Nanobody substitutions against a formate dehydrogenase from Gammaproteobacteria

The site is a mostly helical surface that mixes hydrocarbon and aromatic side chains with amides, a histidine and charged groups. The chemical problem is to cover its nonpolar parts without crowding them or burying polar groups that have no partner. The binder is a 120-residue nanobody, and the target is a formate dehydrogenase sequence that may represent only part of the enzyme.

Target sequence: MSENELSHLIKMANQIASNIGIGSTEEDCVKKVVTHITAFWALPMRQKICANMEEFAEDLNPIATKALLEIQANLKAA

Starting nanobody: QVQLQESGGGLVQAGGSLRLSCAASGSTFTILSMGWYRQAPGKEREQVAGIYSGGGIMYADSVKGRFTISRDNDTVYLQMNSLKPEDTAVYYCAALVELLDRGGLIAAYWGQGTQVTVSS

Predicted complex (target, then binder):
Amino acid sequence: MSENELSHLIKMANQIASNIGIGSTEEDCVKKVVTHITAFWALPMRQKICANMEEFAEDLNPIATKALLEIQANLKAA
Amino acid sequence: QVQLQESGGGLVQAGGSLRLSCAASGSTFTILSMGWYRQAPGKEREQVAGIYSGGGIMYADSVKGRFTISRDNDTVYLQMNSLKPEDTAVYYCAALVELLDRGGLIAAYWGQGTQVTVSS
């Protein structure tokens, strides 16, 4: 259950990162990904993907990685 | 300010079809993403399908091959075929936009939801 759910979250994060900011700078794409996931993913989903980042780091593209690191930092600061 | 108006929900027998629509209106904006989410009683809200400004499309595994998302200007559609009782939920339209009259502010909006009920 959690392994399939995590795999789906990774796939979703990569798809968002690859498609939300075509034509934007990397910085702007990261901002758009952060805003999308923060707005539309439930807190447990955000917590789950951020808690498991080290285990699947190789499966995330660079923009998704940067966005999730920011989301992770925001969750810890709360 | 942006408003999302869903339509097309209702009651349908298993194996049937429904088409959901969601129209975005309001301020001058560029759509960054639009999508459909659903929430069944006692379950967490989940993404059903998404369409992004770059043309990418995403489906949940549980609906792949049965549902089709499409976009025409500021309206997004979800064609739902081969419906199952497990598809029963409130379906929400969601959009991430860039507000052109607000310096490119990125804002998220949700519709009020439309009930889809699939009877056996």
């Amino acid at each position: 259950m959690s392994e399939n759910e995590l795999s789906h979250l990774i796939k979703m994060a990569n798809q968002i990162a690859s498609n939300i900011g075509i034509g934007s700078t990397e910085e702007d794409c990261v901002k758009k990904v952060v805003t999308h996931i923060t707005a539309f993913w439930a807190l447990p989903m955000r917590q789950k993907i951020c808690a498991n980042m080290e285990e699947f780091a190789e499966d995330l593209n660079p923009i998704a990685t940067k966005a999730l690191l920011e989301i992770q930092a925001n969750l810890k600061a709360a | 300010q942006v408003q999302l108006q869903e339509s097309g929900g209702g009651l349908v027998q298993a194996g049937g079809s429904l088409r959901l629509s969601c129209a975005a209106s309001g301020s001058t904006f560029t759509i960054l993403s639009m999508g459909w989410y659903r929430q069944a009683p006692g379950k967490e809200r989940e993404q059903v399908a998404g369409i992004y400004s770059g043309g990418g499309i995403m489906y949940a595994d549980s609906v792949k091959g049965r549902f089709t998302i499409s976009r025409d200007n500021d309206t997004v559609y979800l064609q739902m075929n081969s419906l199952k009782p497990e598809d029963t939920a409130v379906y929400y339209c969601a959009a991430l936009v860039e507000l052109l009259d607000r310096g490119g502010l990125i804002a998220a909006y949700w519709g009020q939801g439309t009930q889809v009920t699939v009877s056996s």

All structures and effects here come from computation, and none has been measured in an experiment. Residues are numbered sequentially along each chain, without an antibody numbering scheme. Substitutions are always in the binder, and each design is compared with the reference, the best design up to that point.

1. A95Y, in CDR3, sharply decreases predicted affinity. The original alanine only grazes target F40, and with tyrosine the complex has no reliable modelled arrangement. A likely reading is that a large ring does not fit here and disturbs the base of the loop.

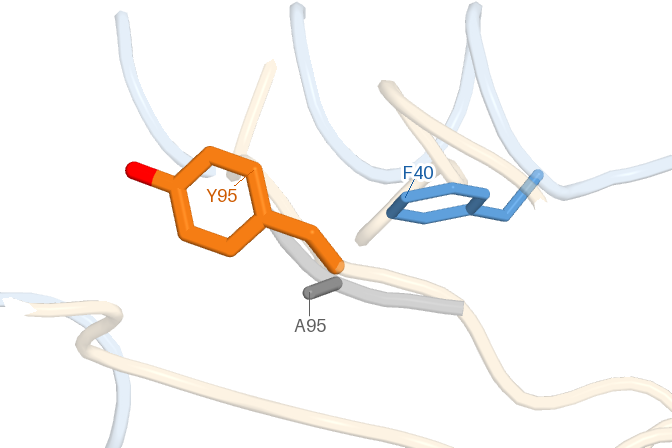
A95Y overlaid on the earlier pose near target F40, with the old side chain gray, the new one orange and target residues blue. Each close-up shows one of several predicted models, with close polar atoms joined by dashes; some don't hold up in repeat predictions, and the text doesn't count them.

2. G56R, in CDR2, leaves predicted affinity essentially unchanged. Glycine hydrogen-bonds to target N19 through its backbone, whereas arginine lies against N19 without that bond. The exchange appears to be an even one, and the reference keeps its glycine.

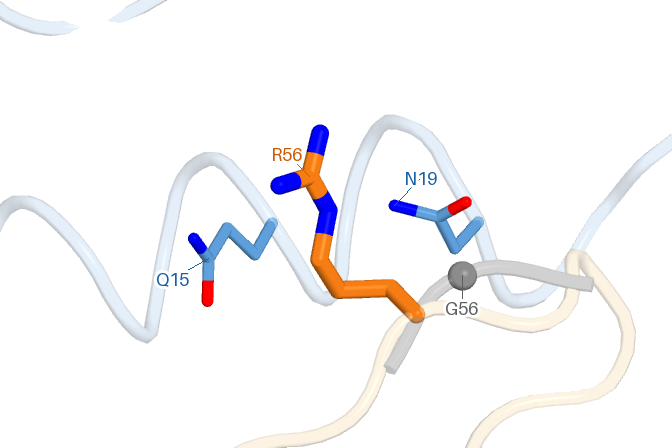
G56R with target Q15 and N19.

3. Y59R/L96V comes out behind in the prediction. Binder Y59, in CDR2, only brushes target H8, while L96, in CDR3, rests on target H36 and F40. The variant cannot be placed with confidence. Shortening the leucine may remove useful packing, but the arginine could also be responsible.

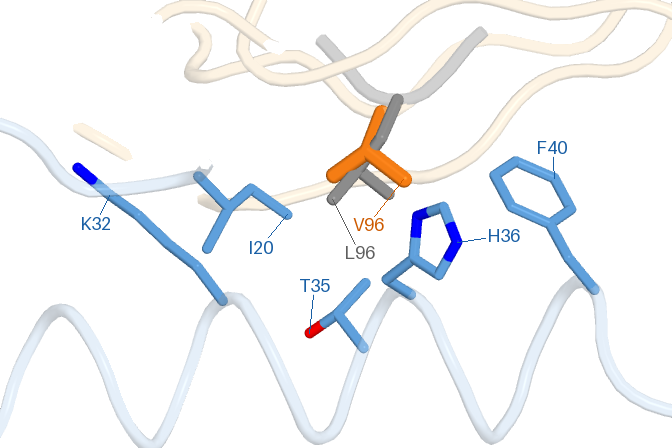
L96V with target K32, T35, H36 and F40.

4. With L32W, in CDR1, predicted affinity decreases steeply. The leucine lies against target K32, and the tryptophan variant yields no dependable pose. The rigid indole is probably too bulky for the space beside this lysine.

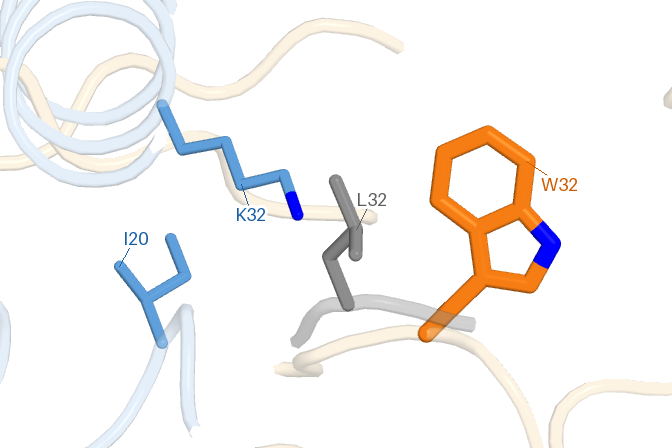
L32W overlaid on the earlier pose, with target I20 and K32.

5. G54E, in CDR2, decreases predicted affinity. The glycine makes a backbone-to-backbone hydrogen bond with target N19, and with glutamate the placement of the binder becomes uncertain. Such a close main-chain approach may need glycine's small size or its freedom of conformation, though the added charge could matter too.

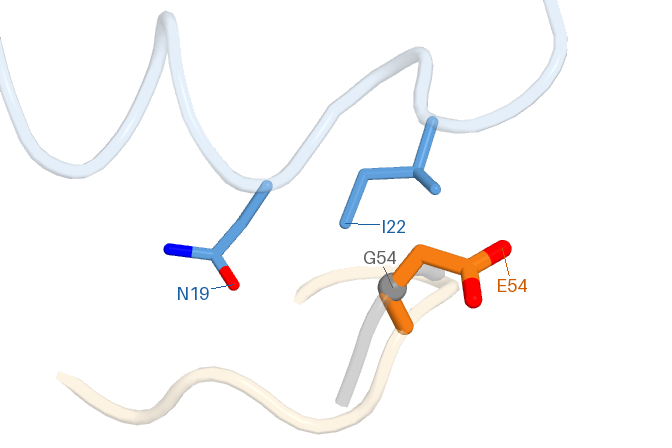
G54E with target N19 and I22.

6. A94G/A108V, both in CDR3, comes out ahead in the prediction. Both alanines sit against target F40. G94 now scarcely reaches that ring and binder L96 loses its contact with it, while V108 covers target A39 as well as F40. Nonpolar packing thus shifts along this patch, but neither substitution can be credited alone. The pair is carried forward as the new reference.

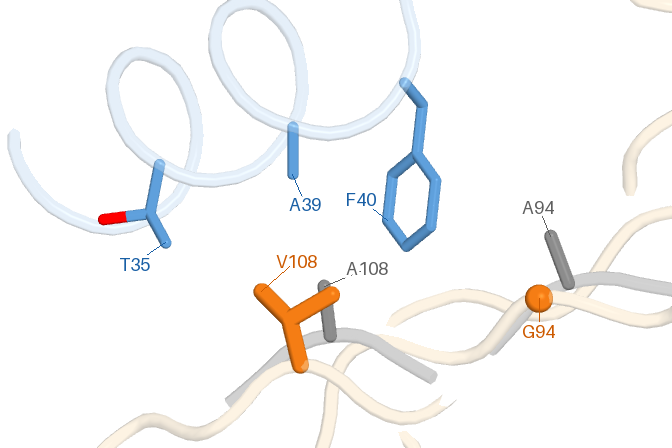
A94G/A108V with target T35, A39 and F40.

7. Y52N, in CDR2, puts the design far behind in the prediction. The tyrosine lies across target I16 and N19, and the asparagine variant has no trustworthy pose. A short polar amide presumably cannot replace the broad face that the ring offers to this helix.

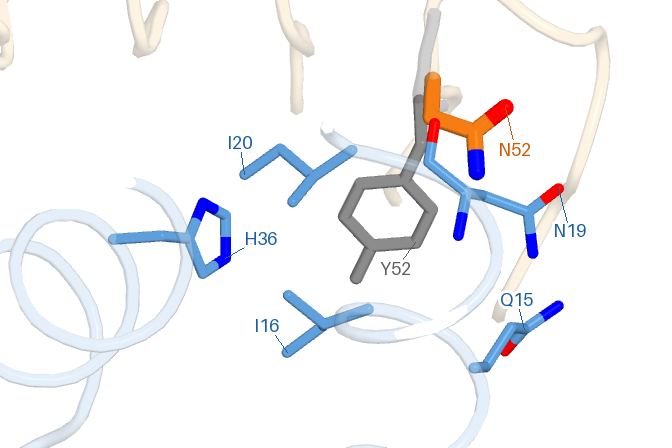
Y52N overlaid on the earlier pose, with target I16, N19, I20 and H36.

8. L32D increases predicted affinity. The leucine packs against target I20 and K32, whereas aspartate stays against K32 and adds a salt bridge to it. Elsewhere, binder L96 moves from target H36 to K32, framework E44 meets target P44, and framework R45 hydrogen-bonds to the backbone of target A39. Pairing a compact carboxylate with the lysine is the most direct explanation for the gain. D32 enters the reference.

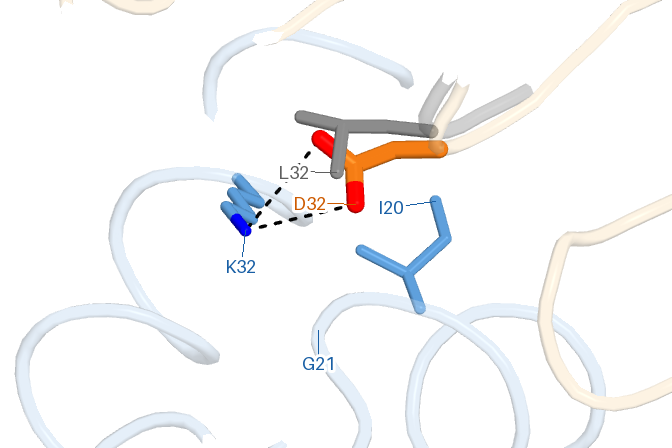
L32D with target I20, G21 and K32.

9. G56Y brings a large increase in predicted affinity. Tyrosine keeps the backbone hydrogen bond to target N19 and adds packing on Q15 and N19, plausibly by laying its flat ring over their amide side chains. Binder Y52 gains packing and a hydrogen bond with target H36, and L96 returns to that histidine. The contacts just gained by binder E44 and R45 disappear, as does that of binder M58 with target M12, so the binder seems to settle slightly differently. This design becomes the reference.

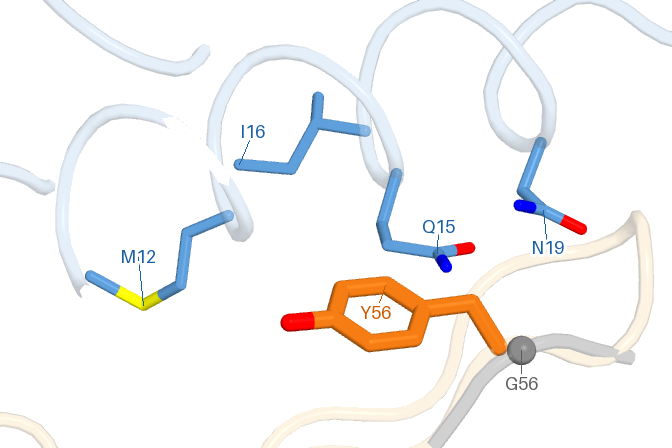
G56Y with target M12, Q15, I16 and N19.

10. I106L, in CDR3, makes no clear difference to predicted affinity. Isoleucine touches target K31, K32 and T35, and leucine keeps only the lysines. Binder S53 gains a hydrogen bond to the backbone of target I20, while D32 loses its packing on I20 and Y56 its backbone bond to target N19. Either isomer seems adequate against the hydrocarbon stems of the lysines, and I106 stays.

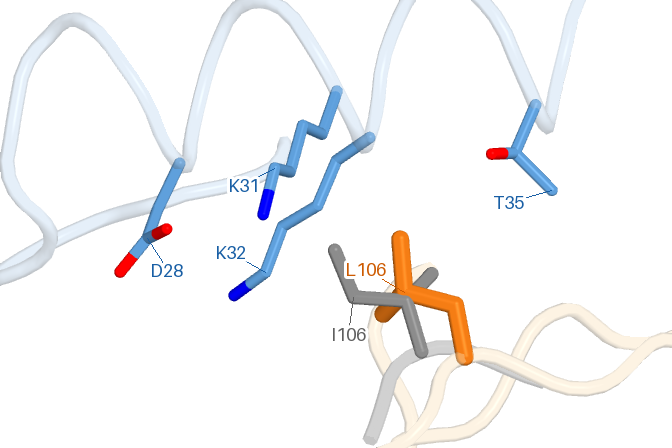
I106L with target D28, K31, K32 and T35.

11. D32S falls far behind in the prediction. Aspartate packs on target I20 and K32 and pairs with the lysine's charge, while serine makes only glancing contact with either residue. The backbone bond from binder Y56 to target N19 also goes. Being small and polar is evidently insufficient here, probably because serine lacks both the reach and the charge.

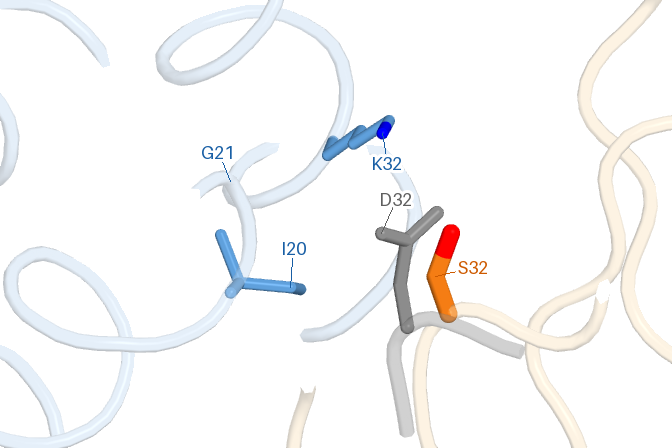
D32S with target I20, G21 and K32.

12. For D32F, predicted affinity decreases by a wide margin. Phenylalanine still lies against target I20 and K32 and also reaches G21, but it cannot form the salt bridge. Added nonpolar contact apparently does not repay that loss. With the leucine, tryptophan and serine results, this points to a preference for a compact acidic side chain.

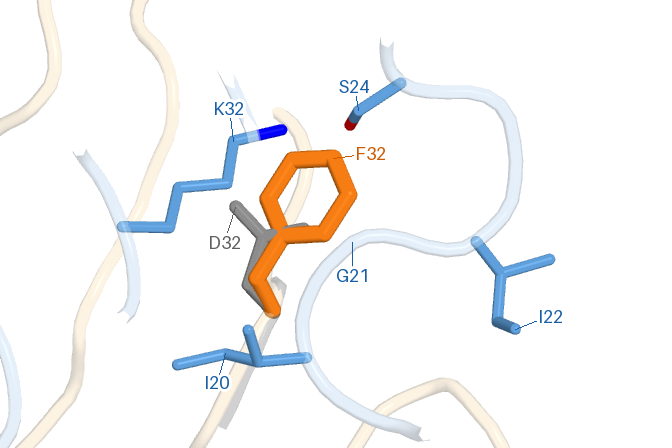
D32F with target I20, G21, I22, S24 and K32.

13. S53V/G94A comes out far behind in the prediction. In the reference, S53 of CDR2 hydrogen-bonds to the backbone of target N19, and G94 is at the fringe of target F40. Neither new residue holds a stable contact, and binder S33 loses its hydrogen bond to target H36. Removing the serine hydroxyl is a plausible cause, since earlier designs carry A94 with an intact interface, but the substitutions are not tested separately.

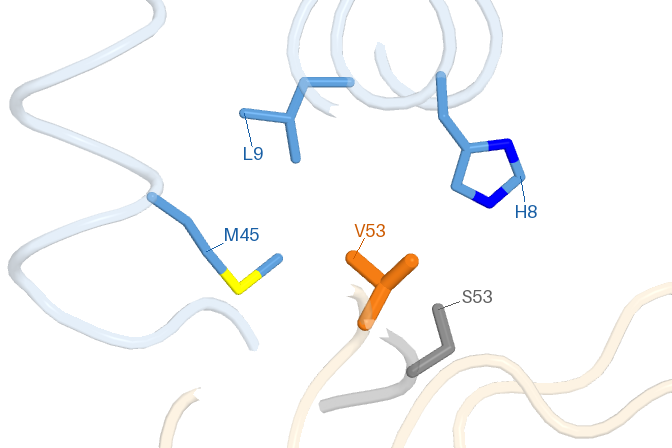
S53V with target H8, L9 and M45, the old binder overlaid on the new pose.

14. Y52L decreases predicted affinity. The tyrosine now spans target I16, N19, I20 and H36 and hydrogen-bonds to the histidine, whereas leucine retains only I16 and N19. Binder S53 picks up a bond to the backbone of target I20, but D32 loses its packing on I20 and Y56 its backbone bond to N19. Together with the asparagine result, this suggests that the position needs a long, broad side chain able to bridge the two helical segments.

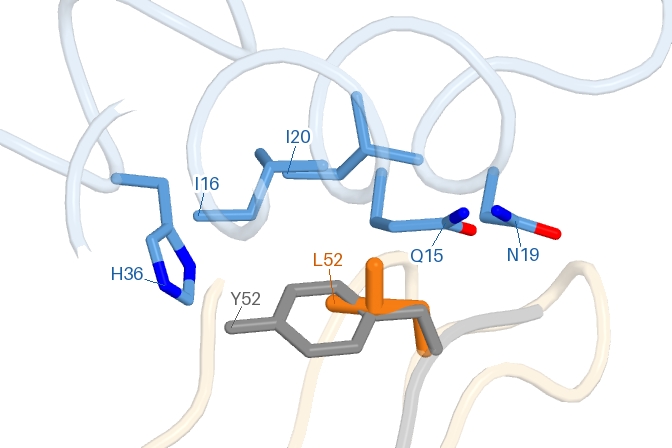
Y52L with target I16, N19, I20 and H36.

15. Y56M comes out behind in the prediction. Methionine preserves packing on target Q15 and N19 but lacks the backbone hydrogen bond to N19. Binder D32 leaves target I20, and new contacts from binder E44 to target A42 and P44, and from S53 to the I20 backbone, do not compensate. A flexible chain may cover the amides less effectively than a ring.

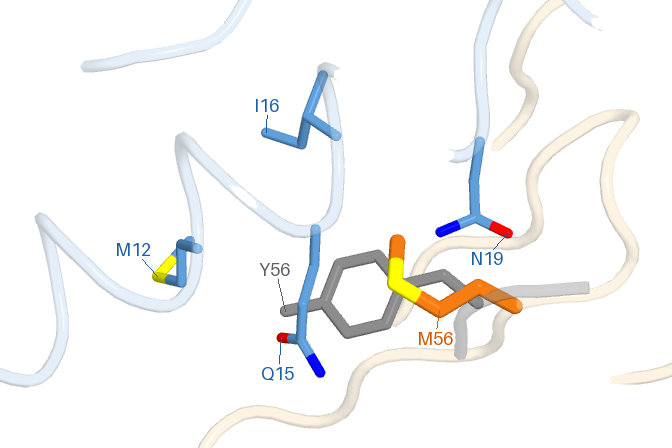
Y56M with target M12, Q15, I16 and N19.

16. L96W causes a large decrease in predicted affinity. The leucine nestles among target K32, T35 and H36, and with tryptophan no credible arrangement of the complex emerges. The position is probably too enclosed for an indole.

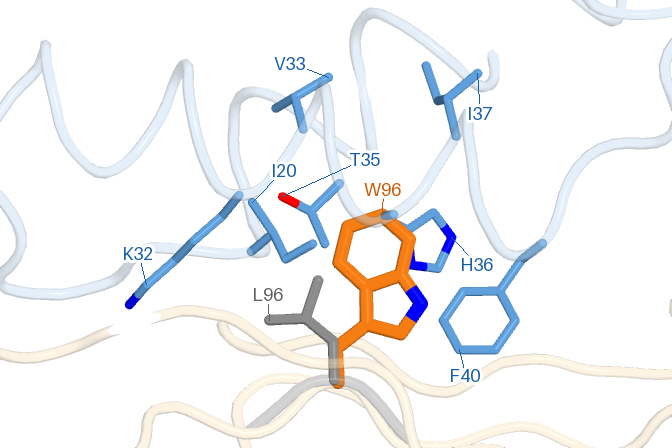
L96W overlaid on the earlier pose, with target I20, K32, T35, H36 and F40.

17. With Y56V, predicted affinity decreases. Valine also touches target Q15 and N19 without the backbone hydrogen bond, while binder M58 gains packing on target M12 and Q15, and S53 bonds to the backbone of target I20. The missing bond is unlikely to be the whole explanation, because design 10 loses it at no clear cost. Of the residues tried here, only tyrosine offers a flat aromatic face, which may be the more important feature.

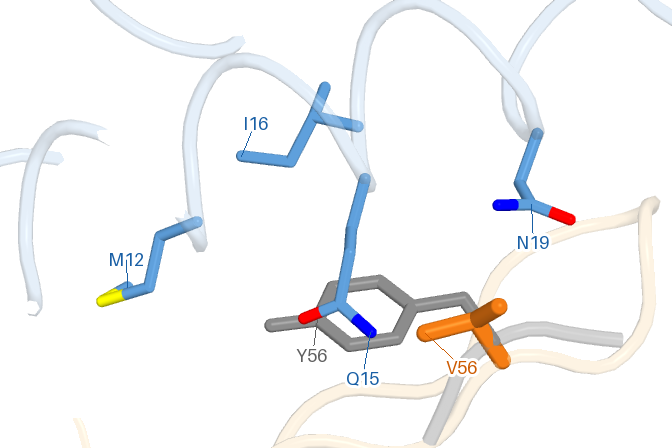
Y56V with target M12, Q15, I16 and N19.

18. V108A comes out about level in the prediction. Alanine keeps the contact with target F40 and gives up A39, while binder L96 gains target I20. The larger side chain therefore seems dispensable in this background, which cautions against attributing the gain in design 6 to valine alone. The reference retains V108.

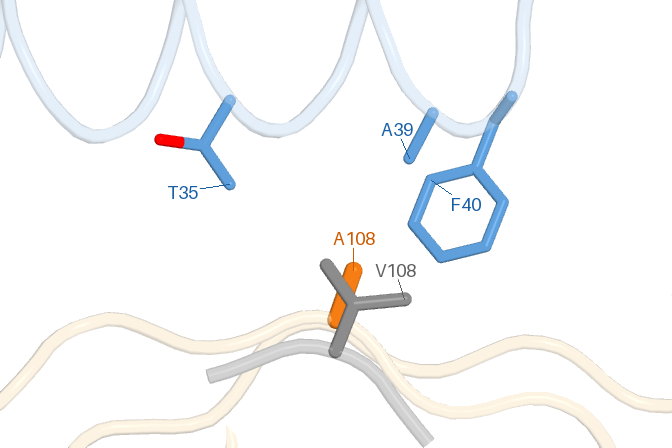
V108A with target T35, A39 and F40.

19. T30R/I106L leaves predicted affinity about where it is. Position 30, in CDR1, has no lasting target contact as either threonine or arginine. L106 again keeps target K31 and K32 and loses T35. The shifts at binder D32, S53 and Y56 repeat those of design 10, and binder E98 gains packing on target K32. The arginine appears to add nothing, and neither substitution is kept.

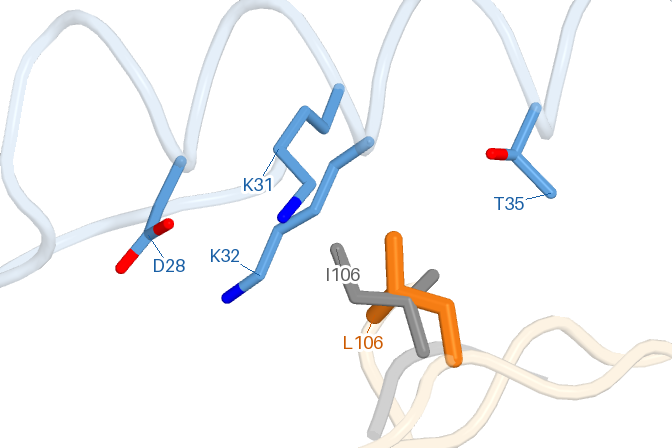
I106L with target D28, K31, K32 and T35.

The best design overall is design 9, which carries L32D/G56Y/A94G/A108V. It comes out far ahead of the starting nanobody in the prediction, and its interface is modelled with confidence.

Final nanobody: QVQLQESGGGLVQAGGSLRLSCAASGSTFTIDSMGWYRQAPGKEREQVAGIYSGGYIMYADSVKGRFTISRDNDTVYLQMNSLKPEDTAVYYCGALVELLDRGGLIAVYWGQGTQVTVSS

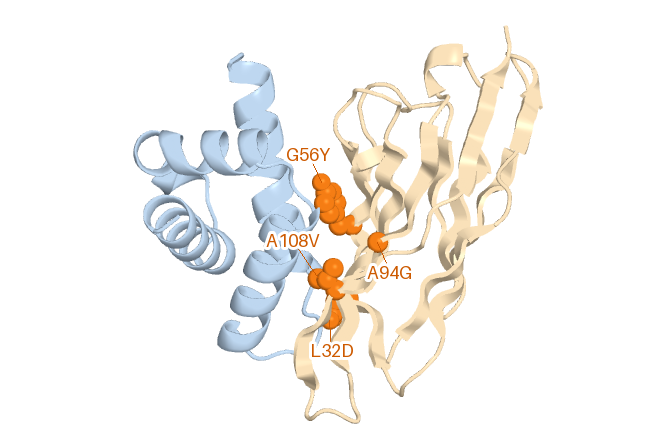
The whole final complex, with the target pale blue, the binder pale orange and the side chains that differ from the start as orange spheres.

Around target K32, the predictions favor negative charge next to aliphatic packing. Binder D32 and E98 both form salt bridges with the lysine, while L96 and I106 lie along it and the neighboring helix surface. Aspartate is the best residue tried at binder position 32, and isoleucine or leucine serves at 106.

Along target Q15, I16, N19 and I20, the predictions favor tyrosines at binder positions 52 and 56, with Y52 reaching across to target H36, to which binder S33 also hydrogen-bonds. Between the tyrosines, the small residues S53 and G54 bond to the target backbone at N19. Target F40 is covered by framework Y37 and W110 and by a small nonpolar residue, valine or alanine, at binder position 108, with glycine at 94 in the best design.

The changes to avoid, according to the predictions, are large aromatic residues at binder positions 32, 95 and 96, loss of the charge at 32, glutamate at 54, and smaller or nonaromatic replacements for Y52 and Y56. Valine at 53 or 96 is also suspect, although each is seen only alongside another substitution.